The target is the bacterial small ribosomal subunit protein uS11.

Target sequence: MTDKAQKSKLGKVYISASFNNTLVTVTNDKGDAISWGSSGSVGFKGTRKSTPFAATTAVEKVIKKAKENGVEEVEIYVKGPGPGRDAALRAIRASGVRISQIADVTPMPHNGPRPKKKRRV

Starting nanobody, numbered sequentially along the chain: QVQLVESGGGMVQPGGSLRLSCAASGFSVRYALMSWVRRAPGKGPEWVSTIPWPRNTTNYADSVKGRFTISRDNAKNTLYLQMNSLKPEDTALYYCLAFEIALMDLHWGQGTQVTVSS

Predicted structure:
């Protein structure tokens, strides 16, 4: 039976960079999950210096699998201030996929909310 | 509010079987990466299995391949782990995890204990 493979060269990369873990998920443009990974066994051992390296490794594996599934260009959604955040972004850039957008969706601290009133009218 | 409630753990002899369930509320499992992670005594968390959406392209840790099966029932909003041929090294607290893509939030259940001993 011939698969009507719905290959998509466009993908979305979701990076959740928490304190002790970096989660990476790639979807196609329909939102179907293609590949995913995490920085792995951080945390309870107190292995502080391995977190950015583990994030790089996780991203390399996830993006490699995404490329094998036809992904050539991505939008990136990043959340969280964790130490793996920048390492993950650098690993995506180094992978050779094109980056059309990077959106930081990290919640803003309450001490800096923007006024909702219009001021330019 | 988001809630993950695991059940189905217990004591079982080596070679036995258990089926774990994780009932989700406050979000749809349809658009989440659903995972099982376990924590054995004195060890850190160990990833066991993940099921993505909408395809059921499942992945397993090498230590459980061929013995464990992850599945999802979107109508019941529930995740399952069928564990066969259980070994003493499978003894752990098993957690249900959900990574909900829309909010990019990771949710943990409280865990269900699995004990495999003679």
């Amino acid at each position: 039976m011939t698969d009507k493979a719905q290959k998509s060269k466009l993908g979305k990369v979701y990076i959740s960079a928490s304190f002790n873990n970096t989660l990476v998920t790639v979807t196609n443009d329909k939102g179907d999950a293609i590949s995913w990974g995490s920085s792995g066994s951080v945390g309870f051992k107190g292995t502080r210096k391995s977190t950015p390296f583990a994030a790089t490794t996780a991203v390399e594996k996830v993006i490699k699998k995404a490329k094998e599934n036809g992904v050539e260009e991505v939008e990136i959604y990043v959340k969280g201030p964790g130490p793996g955040r920048d390492a993950a972004l650098r690993a995506i850039r180094a992978s050779g996929v094109r980056i059309s957008q990077i959106a930081d969706v990290t919640p803003m601290p309450h001490n800096g909310p923007r006024p909702k009133k219009k001021r330019r009218v | 509010q988001v809630q993950l409630v695991e059940s189905g753990g217990g004591m079982v002899q080596p070679g036995g079987s258990l089926r774990l369930s994780c009932a989700a509320s406050g979000f749809s499992v349809r658009y989440a990466l659903m995972s099982w992670v376990r924590r054995a005594p004195g060890k850190g968390p160990e990833w066991v299995s993940t099921i993505p959406w909408p395809r059921n392209t499942t992945n397993y840790a090498d230590s459980v391949k061929g013995r464990f099966t992850i599945s999802r029932d979107n109508a019941k909003n529930t995740l399952y782990l069928q564990m066969n041929s259980l070994k003493p090294e499978d003894t752990a607290l098993y957690y249900c995890l959900a990574f909900e893509i829309a909010l990019m939030d990771l949710h943990w259940g409280q865990g269900t204990q699995v004990t495999v001993s003679s």

All structures and effects on binding described here come from a prediction model, not from laboratory experiments.

What happens when Met104, in the binder's CDR3 loop, is changed to Phe?

Result: Predicted binding is greatly reduced relative to the starting design. Met104 lies against target strand residues Tyr14, Ile15, Tyr77, Val78 and Lys79, whereas the mutant cannot be placed reliably on the target. A flexible methionine may follow this surface more easily than a rigid ring.

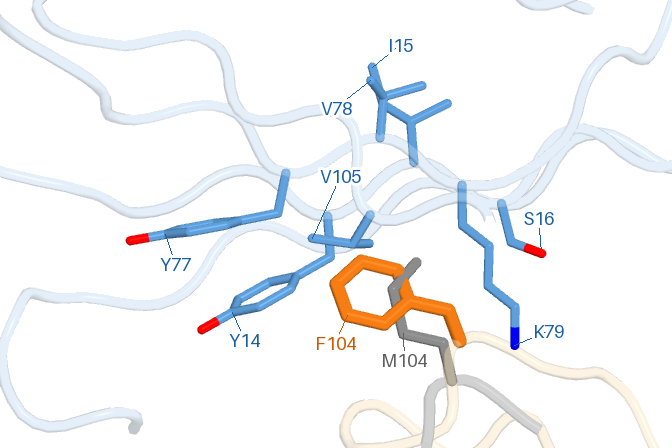
Binder Met104 to Phe, with the old side chain gray, the new one orange and target residues, including Tyr14, Tyr77 and Lys79, blue. Only one of the repeated predictions is pictured each time, with dashes for its possible hydrogen bonds; the text counts only contacts that most of the models share.

How does the binder fare with Met104 to Glu and Asp105 to Trp, both in CDR3?

Result: The pair is predicted to impair binding severely. It puts a charge where Met104 made largely nonpolar contacts and removes the salt bridge from Asp105 to target Lys79. Either could be costly, and no dependable model of the complex emerges.

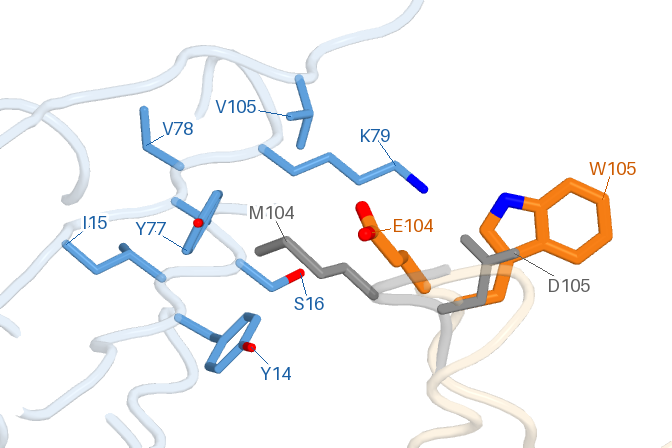
Binder Met104 to Glu and Asp105 to Trp, overlaid on the earlier pose near target Tyr14, Tyr77 and Lys79.

What is the effect of Leu33 to Val in the binder's CDR1?

Result: This mutation is predicted to be strongly deleterious. Leu33 rests against target Thr25 and Trp36. The shorter valine may not reach them as well, although the mutant's placement is too uncertain to confirm this.

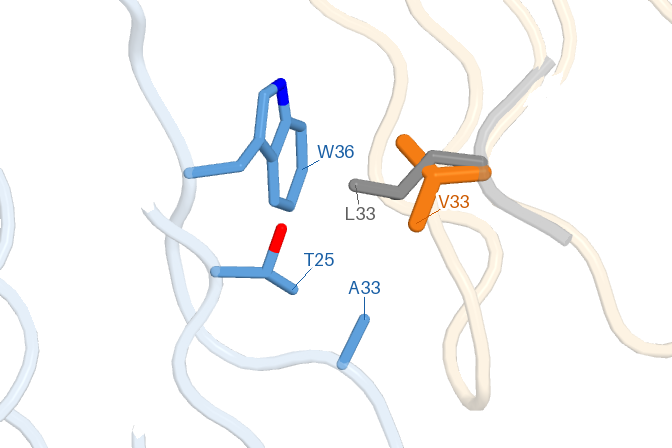
Binder Leu33 to Val, overlaid on the earlier pose near target Thr25, Ala33 and Trp36.

What follows from combining Ile101 to Met with Leu103 to Glu in the binder's CDR3?

Result: Predicted binding is reduced. Ile101 contacts target Tyr14 and Thr25, while Leu103 hydrogen-bonds to target Lys79 through its backbone, as glutamate could in principle also do. With no reliable structure for the mutant, the contacts do not reveal which mutation is responsible.

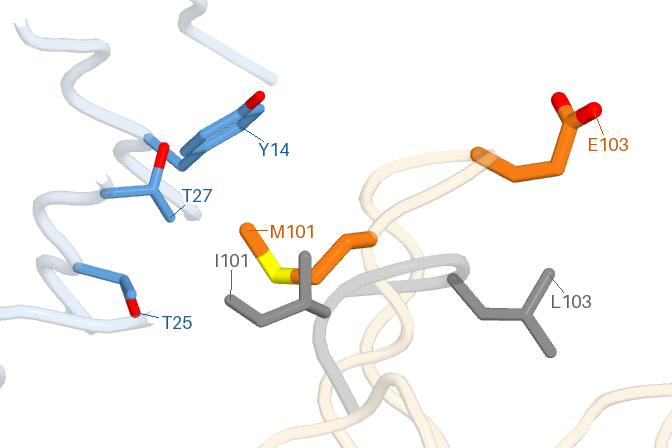
Binder Ile101 to Met and Leu103 to Glu, with target Tyr14, Thr25 and Thr27.

How does Pro54 to Tyr, in CDR2, affect the binder?

Result: It is predicted to impair binding greatly. Pro54 sits against target Asp32, and the tyrosine mutant finds no well-defined position. Proline is compact and restricts the backbone, so a large aromatic replacement could crowd the site or reshape the loop.

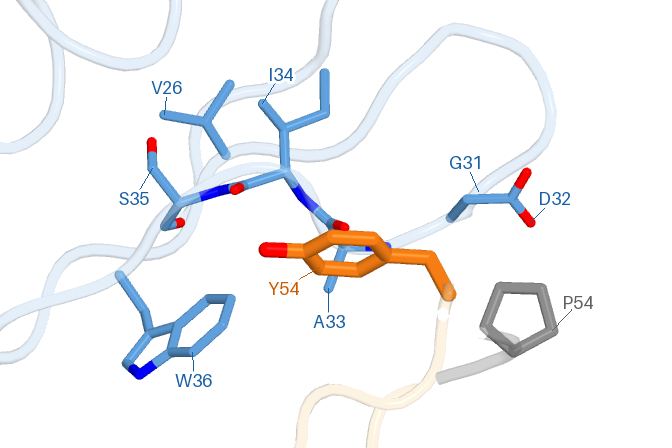
Binder Pro54 to Tyr, overlaid on the earlier pose near target Gly31, Asp32 and Ala33.

What if the binder's Thr50, also in CDR2, becomes Met?

Result: The mutation is predicted to be deleterious. Thr50 touches target Trp36, but the contacts of methionine cannot be assigned with confidence. Although methionine often suits aromatic neighbors, this spot may prefer a small, polar side chain.

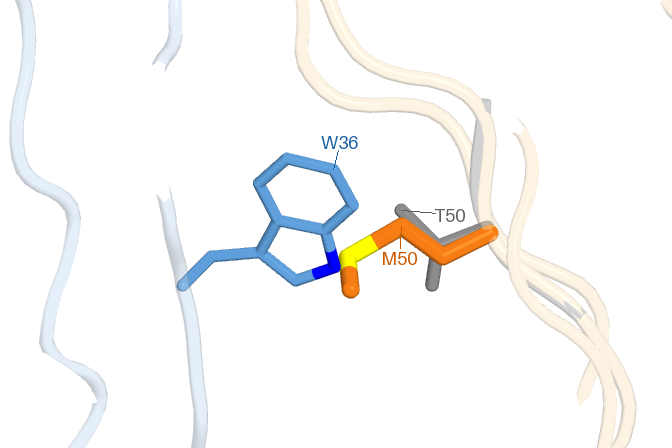
Binder Thr50 to Met, overlaid on the earlier pose beside target Trp36.

What do Ile101 to Tyr and Met104 to Trp do together in the binder's CDR3?

Result: Predicted binding is sharply reduced. Both original side chains lean on target Tyr14, and the mutant has no trustworthy bound arrangement. The outcome fits the idea that position 104 tolerates rings poorly, though Tyr101 may contribute too.

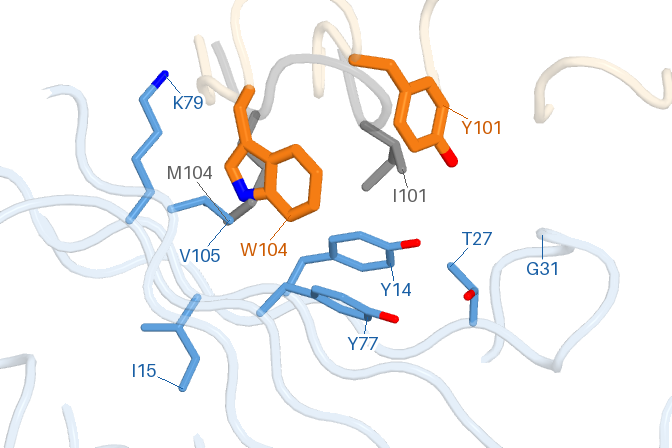
Binder Ile101 to Tyr and Met104 to Trp, near target Tyr14, Thr27, Tyr77 and Lys79.

How does the binder respond to Leu33 to Ile in CDR1?

Result: The swap is predicted to be highly deleterious. The model no longer settles on a complex, so the contacts with target Thr25 and Trp36 cannot be traced. Isoleucine matches leucine in size but, like valine, branches next to the backbone, which suggests that shape matters here.

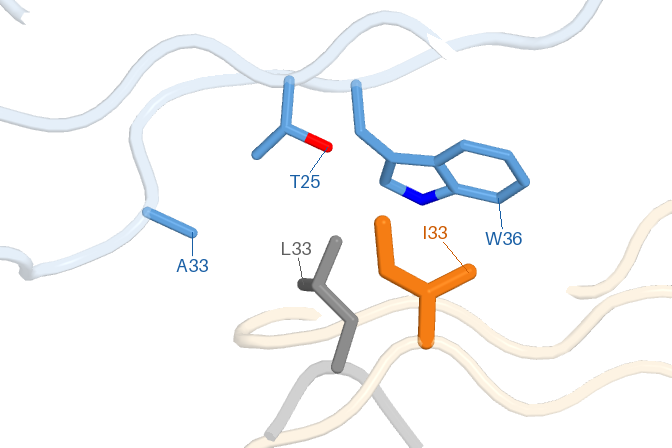
Binder Leu33 to Ile, with target Thr25, Ala33 and Trp36.

What is the outcome of Phe99 to Tyr in the binder's CDR3?

Result: Predicted binding is improved, and this mutant replaces the start as the best design so far. Tyr99 keeps the ring's contacts with target Ser16 and Leu23 and adds one with Phe44, in a target loop. Engaging that loop plausibly outweighs the loss of packing between binder Trp53 and target Ala33. No hydrogen bond to the target is seen for the new hydroxyl.

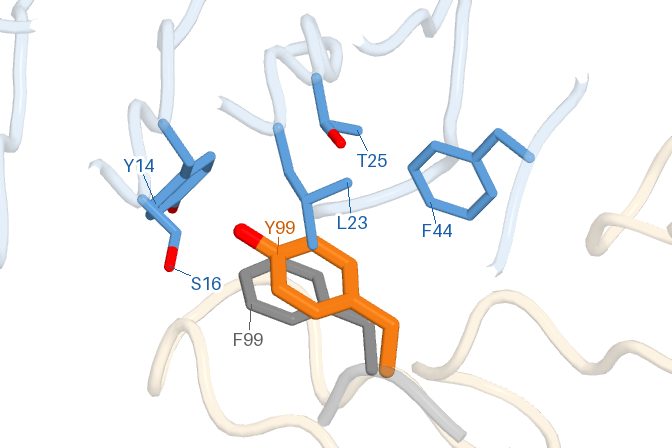
Binder Phe99 to Tyr, near target Ser16, Leu23 and Phe44.

With Tyr99 carried forward, what does Leu33 to Trp do in the binder's CDR1?

Result: It is predicted to impair binding severely. Leu33 now touches target Trp36 and Phe44, and the mutant cannot be positioned with confidence. Tryptophan is probably too bulky beside these rings. Together with valine and isoleucine, it points to a need for leucine's particular shape.

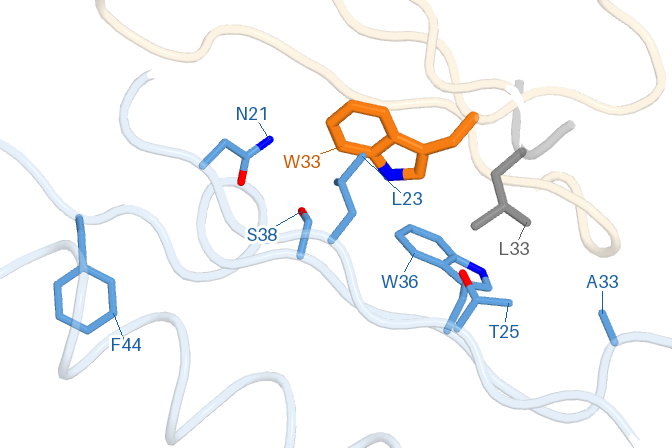
Binder Leu33 to Trp, near target Thr25, Trp36 and Phe44.

How does the binder fare with Pro52 to Arg in CDR2 and Leu103 to Met in CDR3?

Result: Predicted binding is greatly reduced. Pro52 lies against target Trp36, and the Leu103 backbone bonds to target Lys79. A long, charged arginine may fit poorly beside Trp36, but the mutant's geometry is uncertain and neither mutation is tested alone.

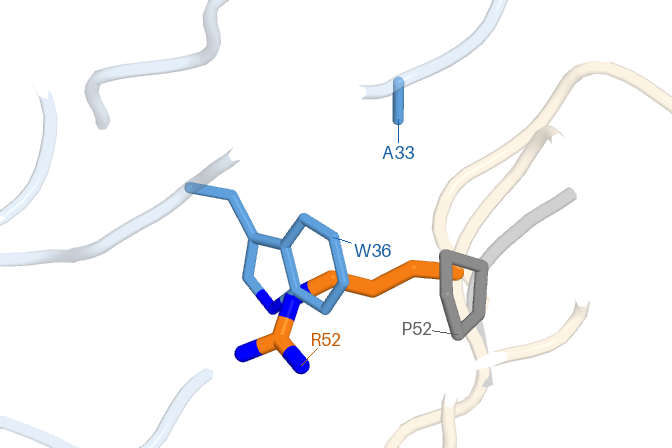
Binder Pro52 to Arg, overlaid on the earlier pose near target Ala33 and Trp36.

What happens with binder mutations Pro52 to Gly in CDR2 and Asp105 to Glu in CDR3?

Result: The pair is predicted to be beneficial, and both join the best design so far. Locally the contacts thin out: Gly52 only grazes target Trp36, and Glu105 makes slight contact with target Lys79 where Asp105 formed a salt bridge. Elsewhere, binder Trp47 gains contact with target Gly43, and binder Thr50 with target Phe44. The binder may be settling toward that loop, though neither mutation can be credited separately.

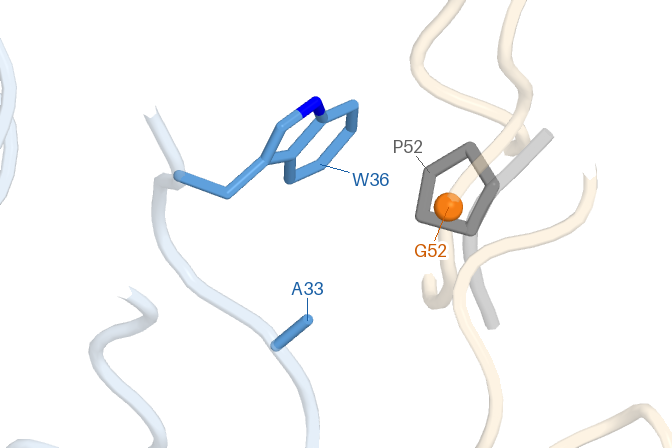
Binder Pro52 to Gly, with target Ala33 and Trp36.

What is the effect of Trp53 to Gly, the next position in the binder's CDR2?

Result: Predicted binding is greatly improved, making this the best design so far. Trp53 formed a backbone-to-backbone hydrogen bond with target Ala33, whereas Gly53 only brushes target Ala33 and Trp36. Meanwhile binder Leu97 comes into contact with target Phe44. The local contacts do not explain so large a gain, but a smaller, more flexible CDR2 may let the rest of the binder seat better.

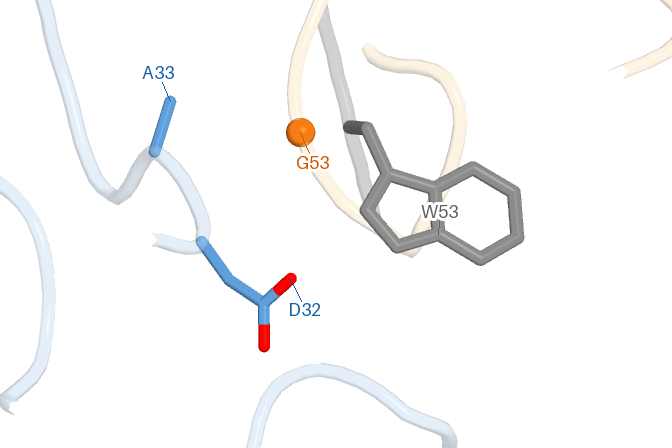
Binder Trp53 to Gly, with target Asp32 and Ala33.

With Gly53 in place, what follows from Leu97 to Ala and Met104 to Phe in the binder's CDR3?

Result: The combination is predicted to be strongly deleterious. Ala97 still touches target Phe44, and Phe104 keeps methionine's partners while adding target Val78 and Val105. However, binder Tyr99 loses target Ser16, and the backbone of binder Leu103 loses its hydrogen bond to target Lys79. Since Phe104 was also unfavorable alone, the ring may gain its contacts by displacing the surrounding loop.

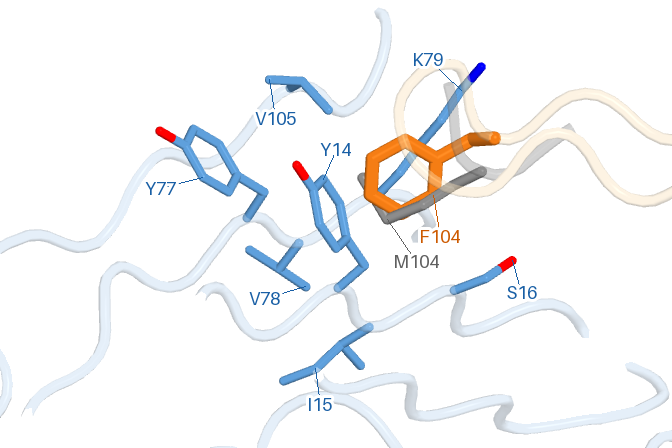
Binder Met104 to Phe, near target Tyr14, Val78, Lys79 and Val105.

What if the binder's Ser35, in CDR1, becomes Gln?

Result: Predicted binding is reduced. Ser35 hydrogen-bonds to the backbone of target Gly43, while Gln35 bonds to the backbone of target Phe44 and lies against that residue. Binder Thr50 and Leu97 both lose Phe44, and binder Tyr99 loses target Ser16. The longer side chain seems to make room for itself at its neighbors' expense.

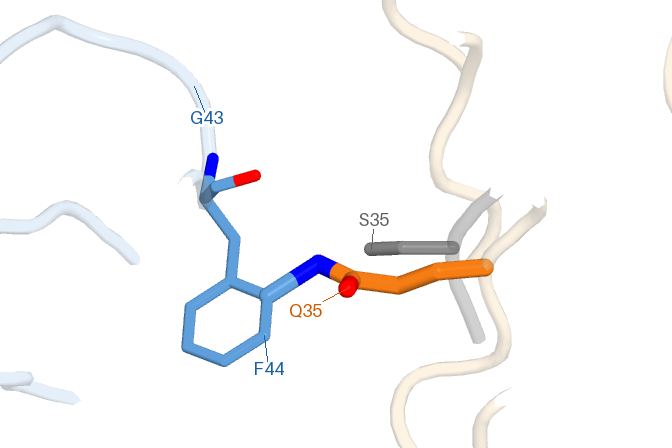
Binder Ser35 to Gln, with target Gly43 and Phe44.

How do Gly52 to Ile in CDR2 and Tyr99 to Val in CDR3 affect the binder?

Result: Together they are predicted to impair binding greatly, and no convincing complex is obtained. Isoleucine adds bulk where Gly52 just skims target Trp36, and valine removes the ring that spans target Ser16, Leu23 and Phe44. Either change could account for the loss.

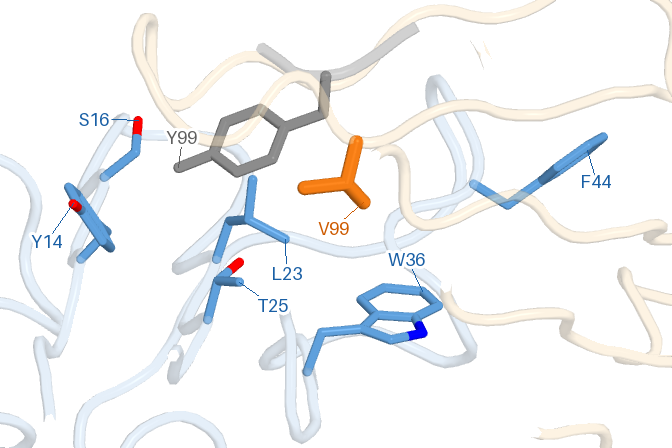
Binder Tyr99 to Val, near target Ser16, Leu23 and Phe44.

What comes of pairing binder mutations Tyr31 to Leu in CDR1 and Thr50 to Ile in CDR2?

Result: Predicted binding is reduced. Leu31 preserves the contact with target Gly31, but Ile50 scarcely reaches target Trp36, whereas Thr50 met both Trp36 and Phe44. Binder Leu33, Ser35 and Trp47 also lose their respective interactions with target Phe44, Gly43 and Lys45. This agrees with a preference for threonine at position 50, although Leu31 may share the responsibility.

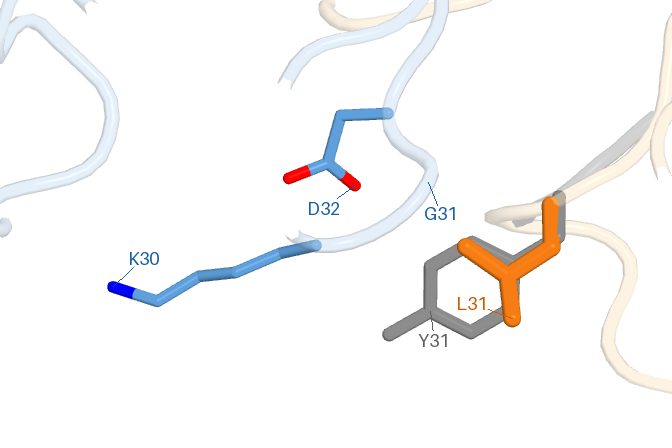
Binder Tyr31 to Leu, with target Lys30, Gly31 and Asp32.

What does Leu33 to Val do in CDR1 of the best design so far?

Result: It is predicted to be deleterious here too. Val33 retains leucine's contacts with target Trp36 and Phe44, and binder Thr50 gains a hydrogen bond to the backbone of target Gly43. Yet binder Thr50 and Leu97 lose Phe44, and binder Ala102 loses target Tyr14. The interface may have to shift to keep the shorter side chain in contact.

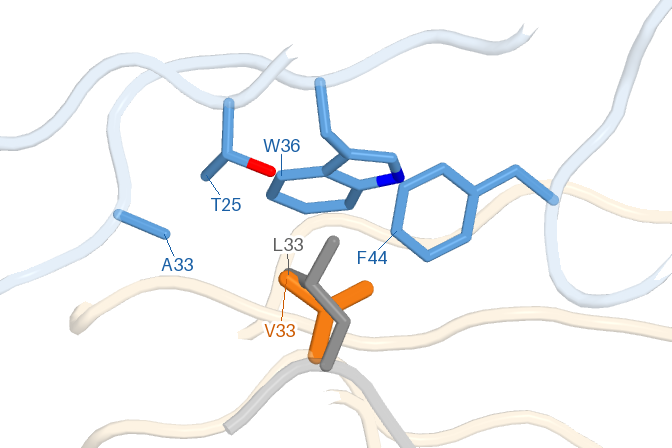
Binder Leu33 to Val, near target Thr25, Trp36 and Phe44.

How does the binder respond to Ser35 to Asp in CDR1?

Result: Predicted binding is sharply reduced. Asp35 touches target Gly43 and Phe44, trading serine's hydrogen bond to the Gly43 backbone for one to the Phe44 backbone. Glutamine made the same trade, and the larger penalty here may reflect the cost of partly burying a negative charge.

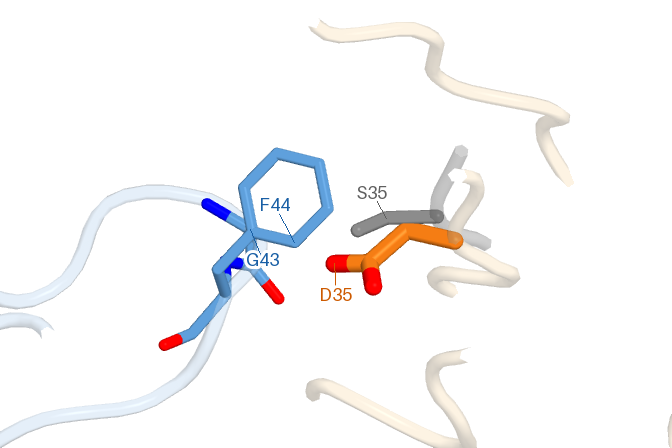
Binder Ser35 to Asp, with target Gly43 and Phe44.

The best design overall carries Pro52 to Gly, Trp53 to Gly, Phe99 to Tyr and Asp105 to Glu. Its predicted binding is greatly improved over the start, and its interface is modelled with confidence.

Final sequence: QVQLVESGGGMVQPGGSLRLSCAASGFSVRYALMSWVRRAPGKGPEWVSTIGGPRNTTNYADSVKGRFTISRDNAKNTLYLQMNSLKPEDTALYYCLAYEIALMELHWGQGTQVTVSS

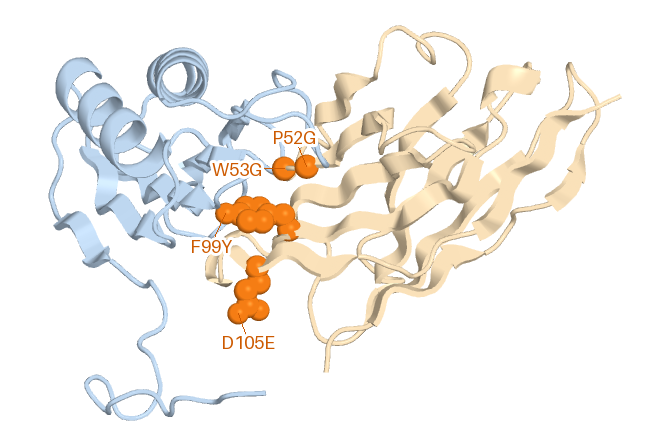
The final complex, with the target pale blue, the binder pale orange and side chains that differ from the start as orange spheres.

Along the target's strands, the predictions favor a CDR3 with flexible Met104 against target Tyr14, Tyr77 and Lys79, and Ile101 beside target Tyr14 and Thr25. Target Lys79 also takes a hydrogen bond with the backbone of binder Leu103 and pairs with an acidic residue at binder position 105, where glutamate forms a salt bridge in the final model.

Around target Trp36 and the loop from Val42 to Lys45, they favor a binder with leucine at 33, tyrosine at 99 and the small hydroxyl side chains of Ser35 and Thr50. Every predicted improvement comes with a new contact to target Phe44, and binder framework residues Val37, Pro45, Trp47 and Trp108 help enclose this loop. In CDR2, the preference is for glycine at 53 and proline at 54, with glycine at 52 supported only in combination with Glu105.

The predictions argue against an aromatic ring at binder position 104, valine, isoleucine or tryptophan at 33, glutamine or aspartate at 35, and added bulk at 50 or 54. Above all, they disfavor side chains that gain contacts of their own while costing their neighbors theirs.